# A nanobody against a RelE/ParE family toxin

The surface this nanobody covers combines a leucine-rich helical stretch with neighbouring strands and loops that carry charged side chains. It belongs to a RelE/ParE family toxin from a type II toxin-antitoxin system of Caulobacteraceae. All structures and outcomes here are computed predictions, not measurements.

Target sequence: MAGEIRVRIVKWTTPAQQSAERFLDLLLGLNSLAAKRASEEIQAATRRLVYMPTPGRASQRWPGARELSLVRWKKLIVFKILPDRISVIAFLDARQDLDVIDLSEV

Starting nanobody: QVQLQESGGGLVQPGGSLRLSCAASGSVSSLSGMGWYRQAPGKQRELVAAIINDGVTNYADSVKGRFTISRDNAKNTVYLQMNSLKPEDTAVYYCTAADLHALQRYWGQGTQVTVSS

This is the structural model for those sequences.
Amino acid sequence: MAGEIRVRIVKWTTPAQQSAERFLDLLLGLNSLAAKRASEEIQAATRRLVYMPTPGRASQRWPGARELSLVRWKKLIVFKILPDRISVIAFLDARQDLDVIDLSEV
Amino acid sequence: QVQLQESGGGLVQPGGSLRLSCAASGSVSSLSGMGWYRQAPGKQRELVAAIINDGVTNYADSVKGRFTISRDNAKNTVYLQMNSLKPEDTAVYYCTAADLHALQRYWGQGTQVTVSS
């Protein structure tokens, strides 16, 4: 029952939000039901970030960050747990070359 | 980069059939879905049919039961079988593809379908 303070809010950086929005817009242009399901899965992932004590896994690639996979969509949510908020710093394709992506300034 | 090439358009009588093809070339292994839009003169481009990688299809209400989309993954080609054609189906038909990994959308040049009244 010990857990994180549940008053934390989730904030998406502008690049992360733009990536997620672009993904959903492209999917909507093909299949509105699939887009609705993907949106719901992203929202559910966001709720898990708020309510779980240690959501996702520690990133080996980006020290200080954590990662949550959306396996159905092959997407990776990269985030930091800060004292006052959870900051989603990237929404990435899990199959891209993640080693060349620099998130150290975020 | 992905290039899309449509074929199979033409002139057909009402009640007739046509089969459109769209072949994708270039960086095709990352494509997440393909489909067809159409645009009649003076109208907005509208979705006709699409198929995503898990095989799920989507159709505009106006074509359900008459049109069938299918895919040949070995050839990176999608087909639109158009049966029971009506004058209202007259439009330029555009192939589209989406790469949900790279967040890109691609369009073909379009192929004219004319259903003579």
């Amino acid at each position: 029952m010990a857990g994180e303070i549940r008053v934390r809010i989730v904030k998406w950086t502008t690049p992360a939000q733009q990536s997620a929005e672009r993904f959903l817009d492209l999917l909507l242009g093909l299949n509105s039901l699939a887009a609705k399901r993907a949106s719901e899965e992203i929202q559910a992932a966001t709720r898990r970030l708020v309510y779980m004590p240690t959501p996702g896994r520690a990133s080996q690639r980006w020290p200080g960050a954590r990662e949550l996979s959306l396996v159905r969509w092959k997407k990776l949510i990269v985030f930091k747990i800060l004292p006052d908020r959870i900051s989603v710093i990237a929404f990435l394709d899990a199959r891209q070359d993640l080693d060349v992506i620099d998130l150290s300034e975020v | 980069q992905v290039q899309l090439q449509e074929s199979g358009g033409g002139l057909v009588q009402p009640g007739g059939s046509l089969r459109l093809s769209c072949a994708a070339s270039g960086s095709v292994s990352s494509l997440s879905g393909m489909g067809w839009y159409r645009q009649a003169p003076g109208k907005q481009r509208e979705l006709v049919a699409a198929i995503i990688n898990d095989g799920v299809t989507n159709y505009a209400d106006s074509v359900k039961g008459r049109f069938t989309i299918s895919r040949d993954n070995a050839k990176n080609t999608v087909y639109l079988q158009m049966n029971s054609l009506k004058p209202e189906d007259t439009a330029v038909y555009y192939c589209t593809a989406a790469d949900l990994h790279a967040l890109q959308r691609y369009w073909g040049q379009g192929t004219q379908v004319t259903v003579s009244s």

Numbering runs sequentially along each chain, without an antibody scheme. Substitutions are always in the binder, and each variant is made from and compared with the current lead, initially the starting nanobody.

## Around the target helix

Q: Binder Ala98 packs against target Leu30, while Gln104 grazes target Arg22 and Leu26, both from CDR3. What do A98L and Q104R do together?

A: The variant ranks far lower, with no reliable pose. Leucine may crowd Leu30, or arginine may repel Arg22, but the two effects cannot be separated.

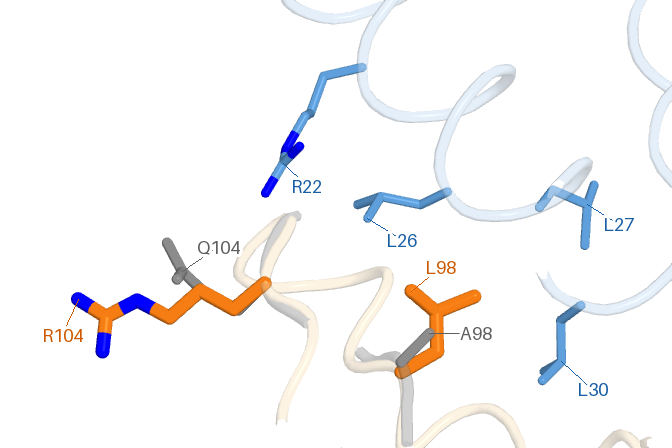
A98L and Q104R near target Arg22, Leu26, Leu27 and Leu30, with old side chains gray, new ones orange and target residues blue. The close-ups each come from a single predicted structure, whose polar contacts are dashed; only those that persist from model to model count as bonds in the text.

Q: Binder Ala50, in CDR2, also rests against target Leu30. How does A50L fare?

A: It comes out far behind in the prediction, and no convincing complex forms. The space beside Leu30 probably fits a methyl group but little more.

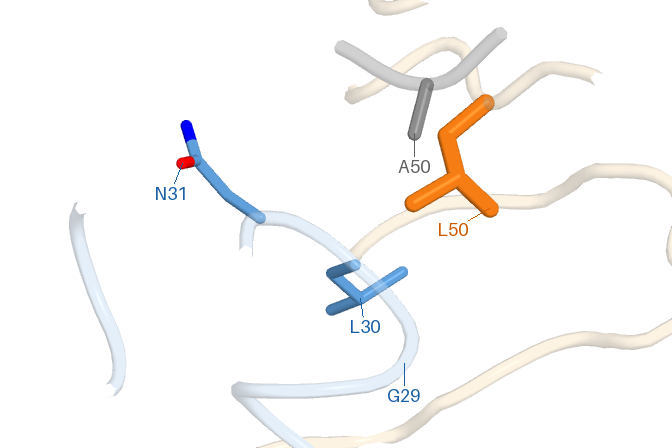
A50L near target Gly29, Leu30 and Asn31.

## The flanking loops and strands

Q: In CDR2, binder Asn58 touches target Asn31 and hydrogen-bonds to the Leu30 backbone. In CDR3, His101 touches target Lys74 and hydrogen-bonds to Asp93 and Arg95. What follows from N58D with H101M?

A: The pair is predicted to strengthen binding and becomes the current lead. Asp58 stays against target Asn31 and hydrogen-bonds to the side chain and backbone of target Ser32. Met101 packs along target Asp93, Arg95 and Gln96. Binder Leu100 gains contact with target Leu30, while framework Tyr37 loses its bond to the target Gly29 backbone. Aspartate is a good hydrogen-bond acceptor and methionine a flexible packer, so either could contribute.

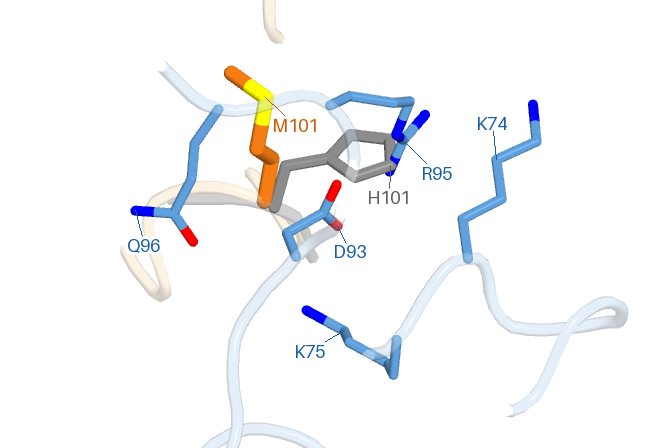
H101M near target Lys74, Lys75, Asp93, Arg95 and Gln96.

Q: Binder Asp99, in CDR3, only brushes target Leu26. What is the effect of D99E?

A: The variant ranks much lower and lacks a dependable pose. So faint a contact does not explain this; aspartate may help shape the loop.

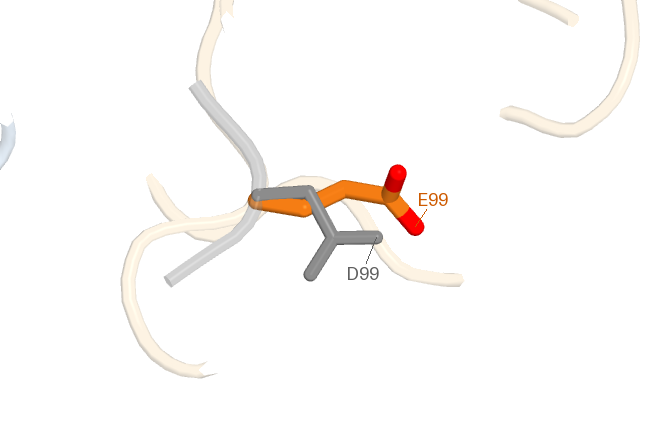
D99E laid onto the earlier design's pose, with no target residue close enough to draw.

Q: Binder Ser32, in CDR1, makes glancing contact with target Leu30. How does S32D compare?

A: It comes out ahead in the prediction and is carried forward as the current lead. Asp32 forms a salt bridge with target Arg95, the likely source of the gain. Binder Tyr37 and Arg105 regain bonds to the backbone of target Gly29 and Leu26, respectively. Binder Asp58 loses hydrogen bonding to target Ser32, and Leu100 leaves target Leu27 and Leu30.

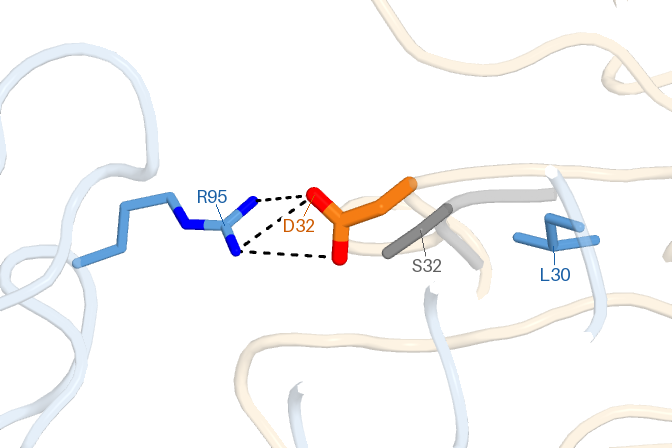
S32D near target Leu30 and Arg95.

## Along the helical face

Q: Binder Ile52, in CDR2, packs on target Leu30. Leu103, in CDR3, lies against target Ser19, Arg22, Phe23 and Leu26, with a backbone hydrogen bond to Arg22. What happens with I52V and L103F?

A: The prediction puts this variant far behind, without a trustworthy pose. One side chain shrinks and the other grows, and either could disturb the fit.

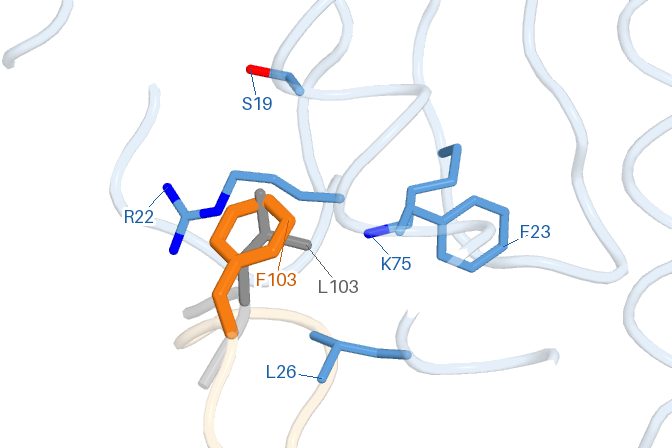
L103F near target Ser19, Arg22, Phe23, Leu26 and Lys75.

Q: Binder Val56, in CDR2, skims target Asn31. Arg105, in CDR3, packs against target Leu26 and hydrogen-bonds to its backbone. Where do V56Y and R105W rank?

A: They rank far lower, despite new contacts. Tyr56 reaches target Ala34, Arg37 and Trp73 and hydrogen-bonds to Arg72. Trp105 covers target Leu26, Gly29 and Leu30 but lacks the backbone bond. Binder Leu100 loses target Phe23, and Leu103 loses its bond to target Arg22, suggesting that the added bulk unseats CDR3.

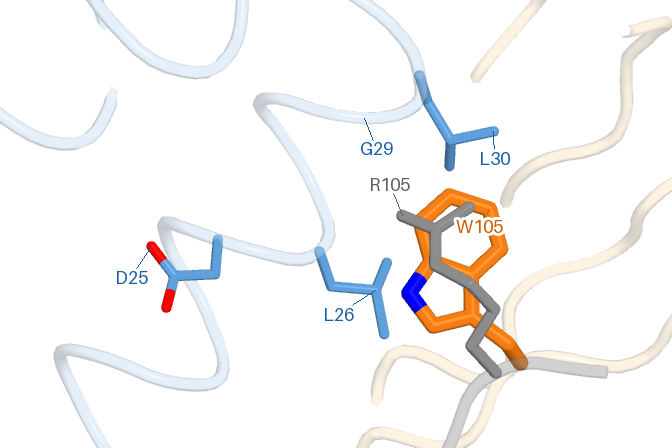
R105W near target Asp25, Leu26, Gly29 and Leu30.

## The middle of CDR3

Q: Binder Met101 lies along target Asp93, Arg95 and Gln96. What does M101E do?

A: It is predicted to weaken binding. Glu101 keeps those neighbours and hydrogen-bonds to the Gln96 backbone, but brings a negative charge close to Asp93. Repulsion probably outweighs the new bond.

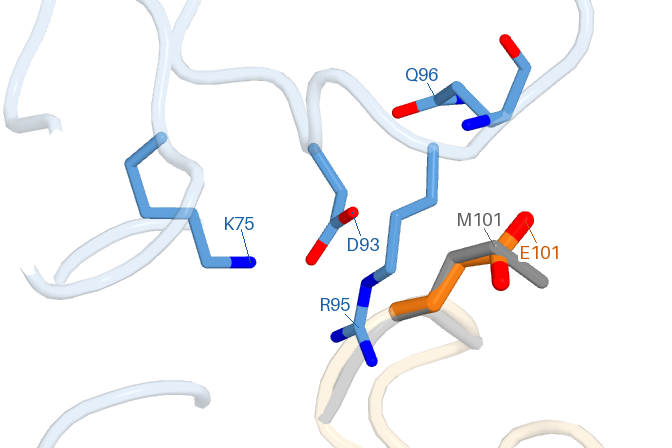
M101E near target Lys75, Asp93, Arg95 and Gln96.

Q: Binder Leu100 packs against target Phe23 and Leu26, and its backbone hydrogen-bonds to target Lys75. How does L100G fare?

A: The variant ranks far lower. Gly100 keeps the backbone bond but loses the hydrophobic packing, and binder Leu103 loses its bond to target Arg22. New backbone bonds from binder Ser29 and Ser30 to target Arg95 apparently cannot replace a side chain buried against the helix.

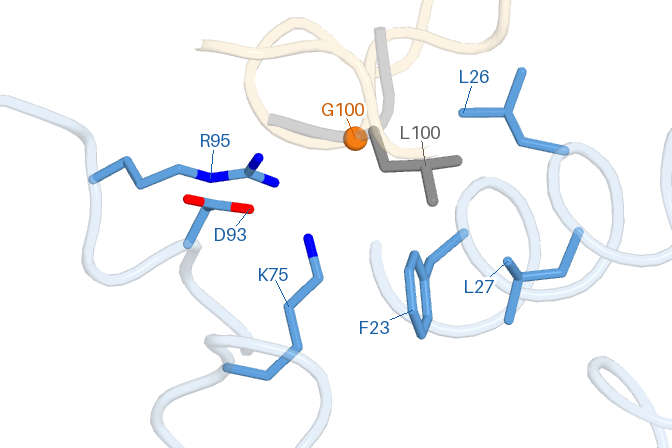
L100G near target Phe23, Leu26, Leu27, Lys75, Asp93 and Arg95.

## Where CDR2 and CDR3 meet the target

Q: Binder Asp58 touches target Asn31, and Met101 touches target Asp93, Arg95 and Gln96. What if D58N and M101H restore the starting residues?

A: Predicted binding weakens sharply. Asn58 again bonds to the target Leu30 backbone, but His101 packs only on target Asp93 and Gln96, without its original hydrogen bonds. Binder Arg105 loses its bond to target Leu26. The Asp58 and Met101 pair thus seems to matter even with Asp32 present.

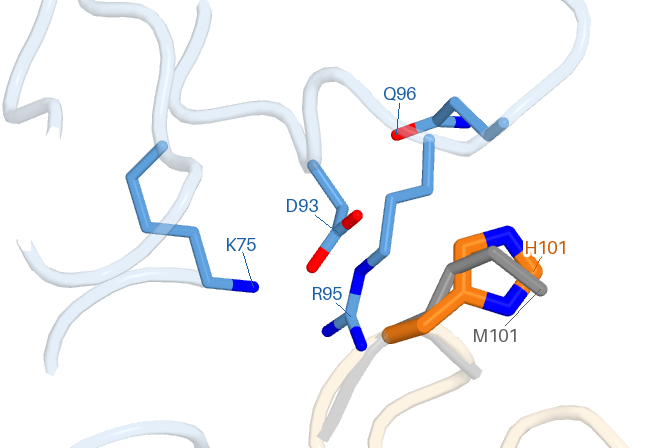
M101H near target Lys75, Asp93, Arg95 and Gln96.

Q: With binder Asp58 against target Asn31 and Asp99 grazing target Leu26, what comes of D58S and D99T?

A: This variant falls well behind in the prediction. Ser58 keeps the Asn31 contact and bonds to the target Leu30 backbone, while Thr99 still hardly meets the target. The contacts leave the large drop unexplained, although both substitutions remove a negative charge.

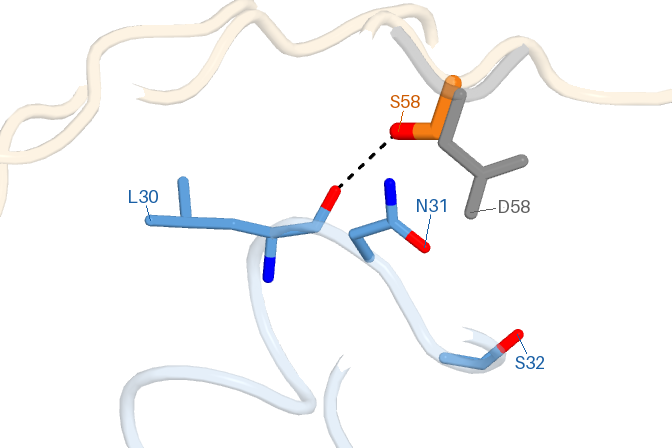
D58S near target Leu30, Asn31 and Ser32.

Q: Binder Asp58 meets target Asn31, and Leu103 covers target Ser19, Arg22, Phe23 and Leu26. How do D58N and L103F perform together?

A: They rank much lower. Phe103 preserves leucine's contacts, including the backbone bond to Arg22, and Asn58 adds a bond to the target Leu30 backbone. No lost contact accounts for the result, and neither substitution can be singled out.

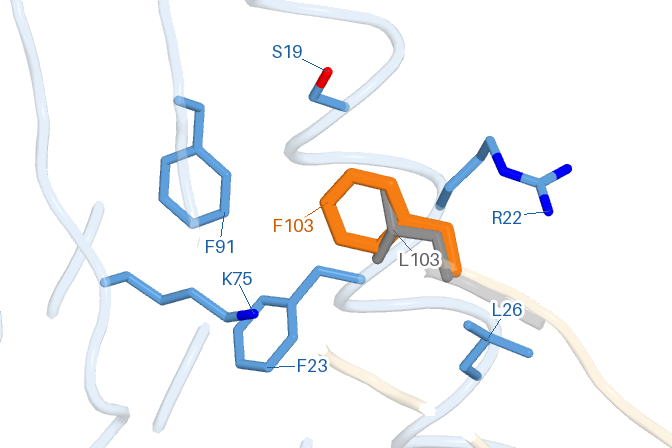
L103F near target Ser19, Arg22, Phe23, Leu26, Lys75 and Phe91.

Q: Starting again from binder Asp58 on target Asn31 and Met101 on target Asp93, Arg95 and Gln96, what do D58K and M101V do?

A: The pair is predicted to weaken binding, although Lys58 and Val101 keep the same partners. The reversed charge or valine's shorter reach may be responsible; the contacts do not say which.

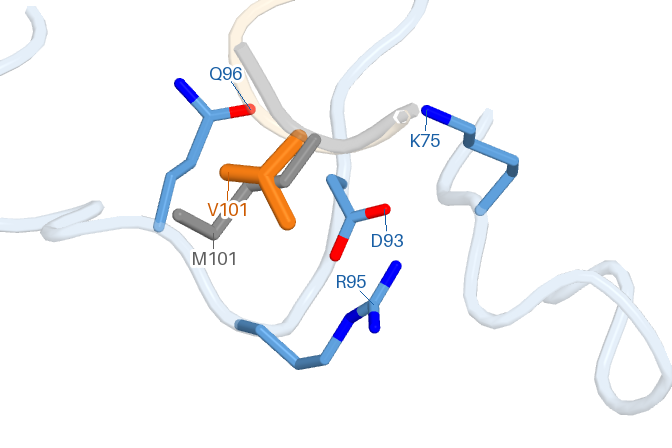
M101V near target Lys75, Asp93, Arg95 and Gln96.

## The surroundings of target Leu30

Q: Binder Ile52 packs against target Leu30. What is the effect of I52R?

A: It ranks about level, and the current lead stays. Arg52 only skims target Leu30, Asn31 and Ala34. Binder Leu100 gains target Leu27 and Leu30, and Asp58 bonds to target Ser32, while Tyr37 and Arg105 lose their bonds to the target backbone. These shifts may cancel out.

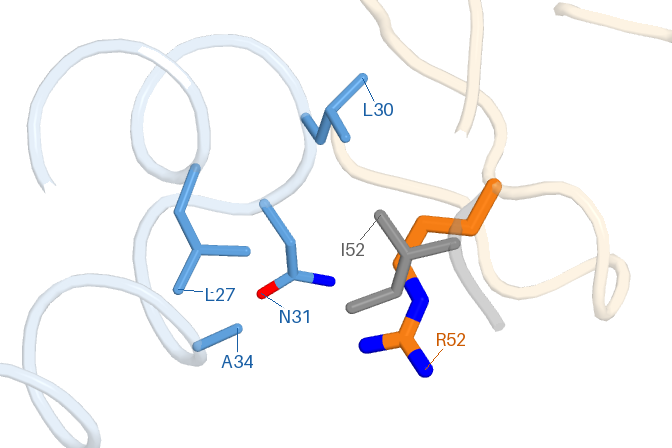
I52R near target Leu27, Leu30, Asn31 and Ala34.

Q: Binder Gly33, in CDR1, lies just within reach of target Leu30. How does G33V compare?

A: It lands far behind in the prediction, with no credible pose. A side chain here may collide with Leu30 or strain a backbone shape that needs glycine.

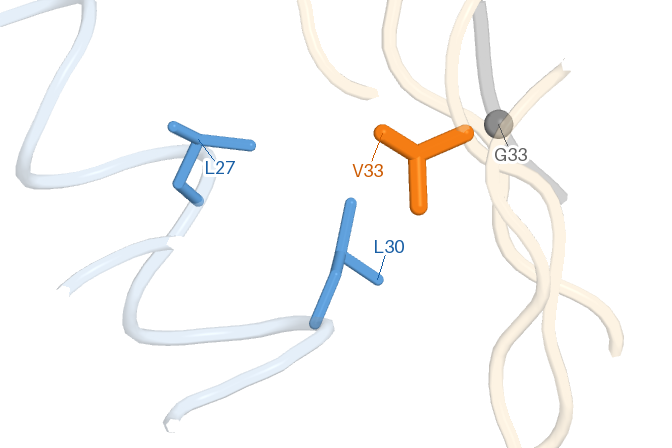
G33V near target Leu27 and Leu30.

Q: Binder Gly33 grazes target Leu30, and Asp58 touches target Asn31. What results from G33E with D58N?

A: The variant ranks far lower, and its pose is unresolved. Other variants containing D58N keep a pose, whereas G33V does not, so replacing glycine is the likelier cause of the lost pose.

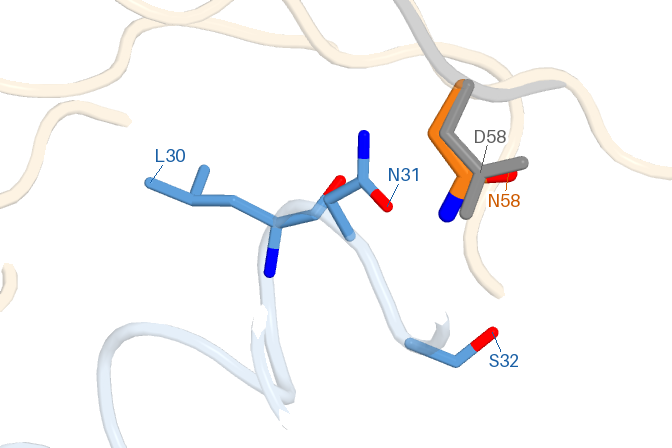
D58N laid onto the earlier design's pose, near target Leu30, Asn31 and Ser32.

Q: Binder Ile52 rests on target Leu30. What does I52L do?

A: Predicted binding is essentially unchanged, so the substitution is not kept. Leu52 still packs on Leu30, and binder Leu100 gains target Leu27. Binder Arg105 trades its bond to target Leu26 for a salt bridge and backbone bond with target Asp25. Together with I52R, this suggests that position 52 has some latitude.

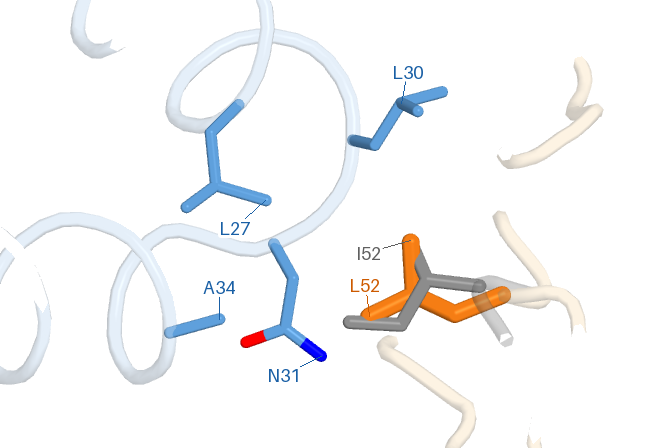
I52L near target Leu27, Leu30, Asn31 and Ala34.

## What this target wants from a binder

The best design carries S32D, N58D and H101M. It ranks far above the starting nanobody, and its predicted interface is moderately confident.

Final nanobody: QVQLQESGGGLVQPGGSLRLSCAASGSVSSLDGMGWYRQAPGKQRELVAAIINDGVTDYADSVKGRFTISRDNAKNTVYLQMNSLKPEDTAVYYCTAADLMALQRYWGQGTQVTVSS

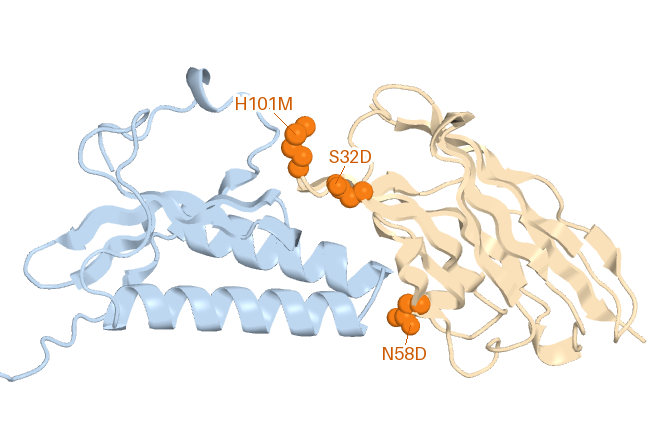
The whole final complex, with the target pale blue, the binder pale orange and side chains that differ from the start as orange spheres.

The predictions favor hydrophobic cover for the target helix, with binder Leu100 on target Phe23 and Leu26 and Leu103 alongside. Binder Tyr37 and Arg105 supply hydrogen bonds to the helix backbone. Around target Leu30, they favor small residues at binder Gly33 and Ala50, and probably Ala98, while position 52 accepts isoleucine, leucine or arginine.

On the polar flanks, they favor binder Asp32 facing target Arg95, an uncharged, flexible Met101 beside target Asp93, and Asp99 left in place. Asp58 by target Asn31 is also favored, though it is never changed alone.

The changes to avoid, on these predictions, are crowding target Leu30, removing the side chain of binder Leu100, and placing a negative charge beside target Asp93. Added aromatic bulk at binder positions 56, 103 and 105 also looks unfavorable, though that evidence comes only from paired substitutions.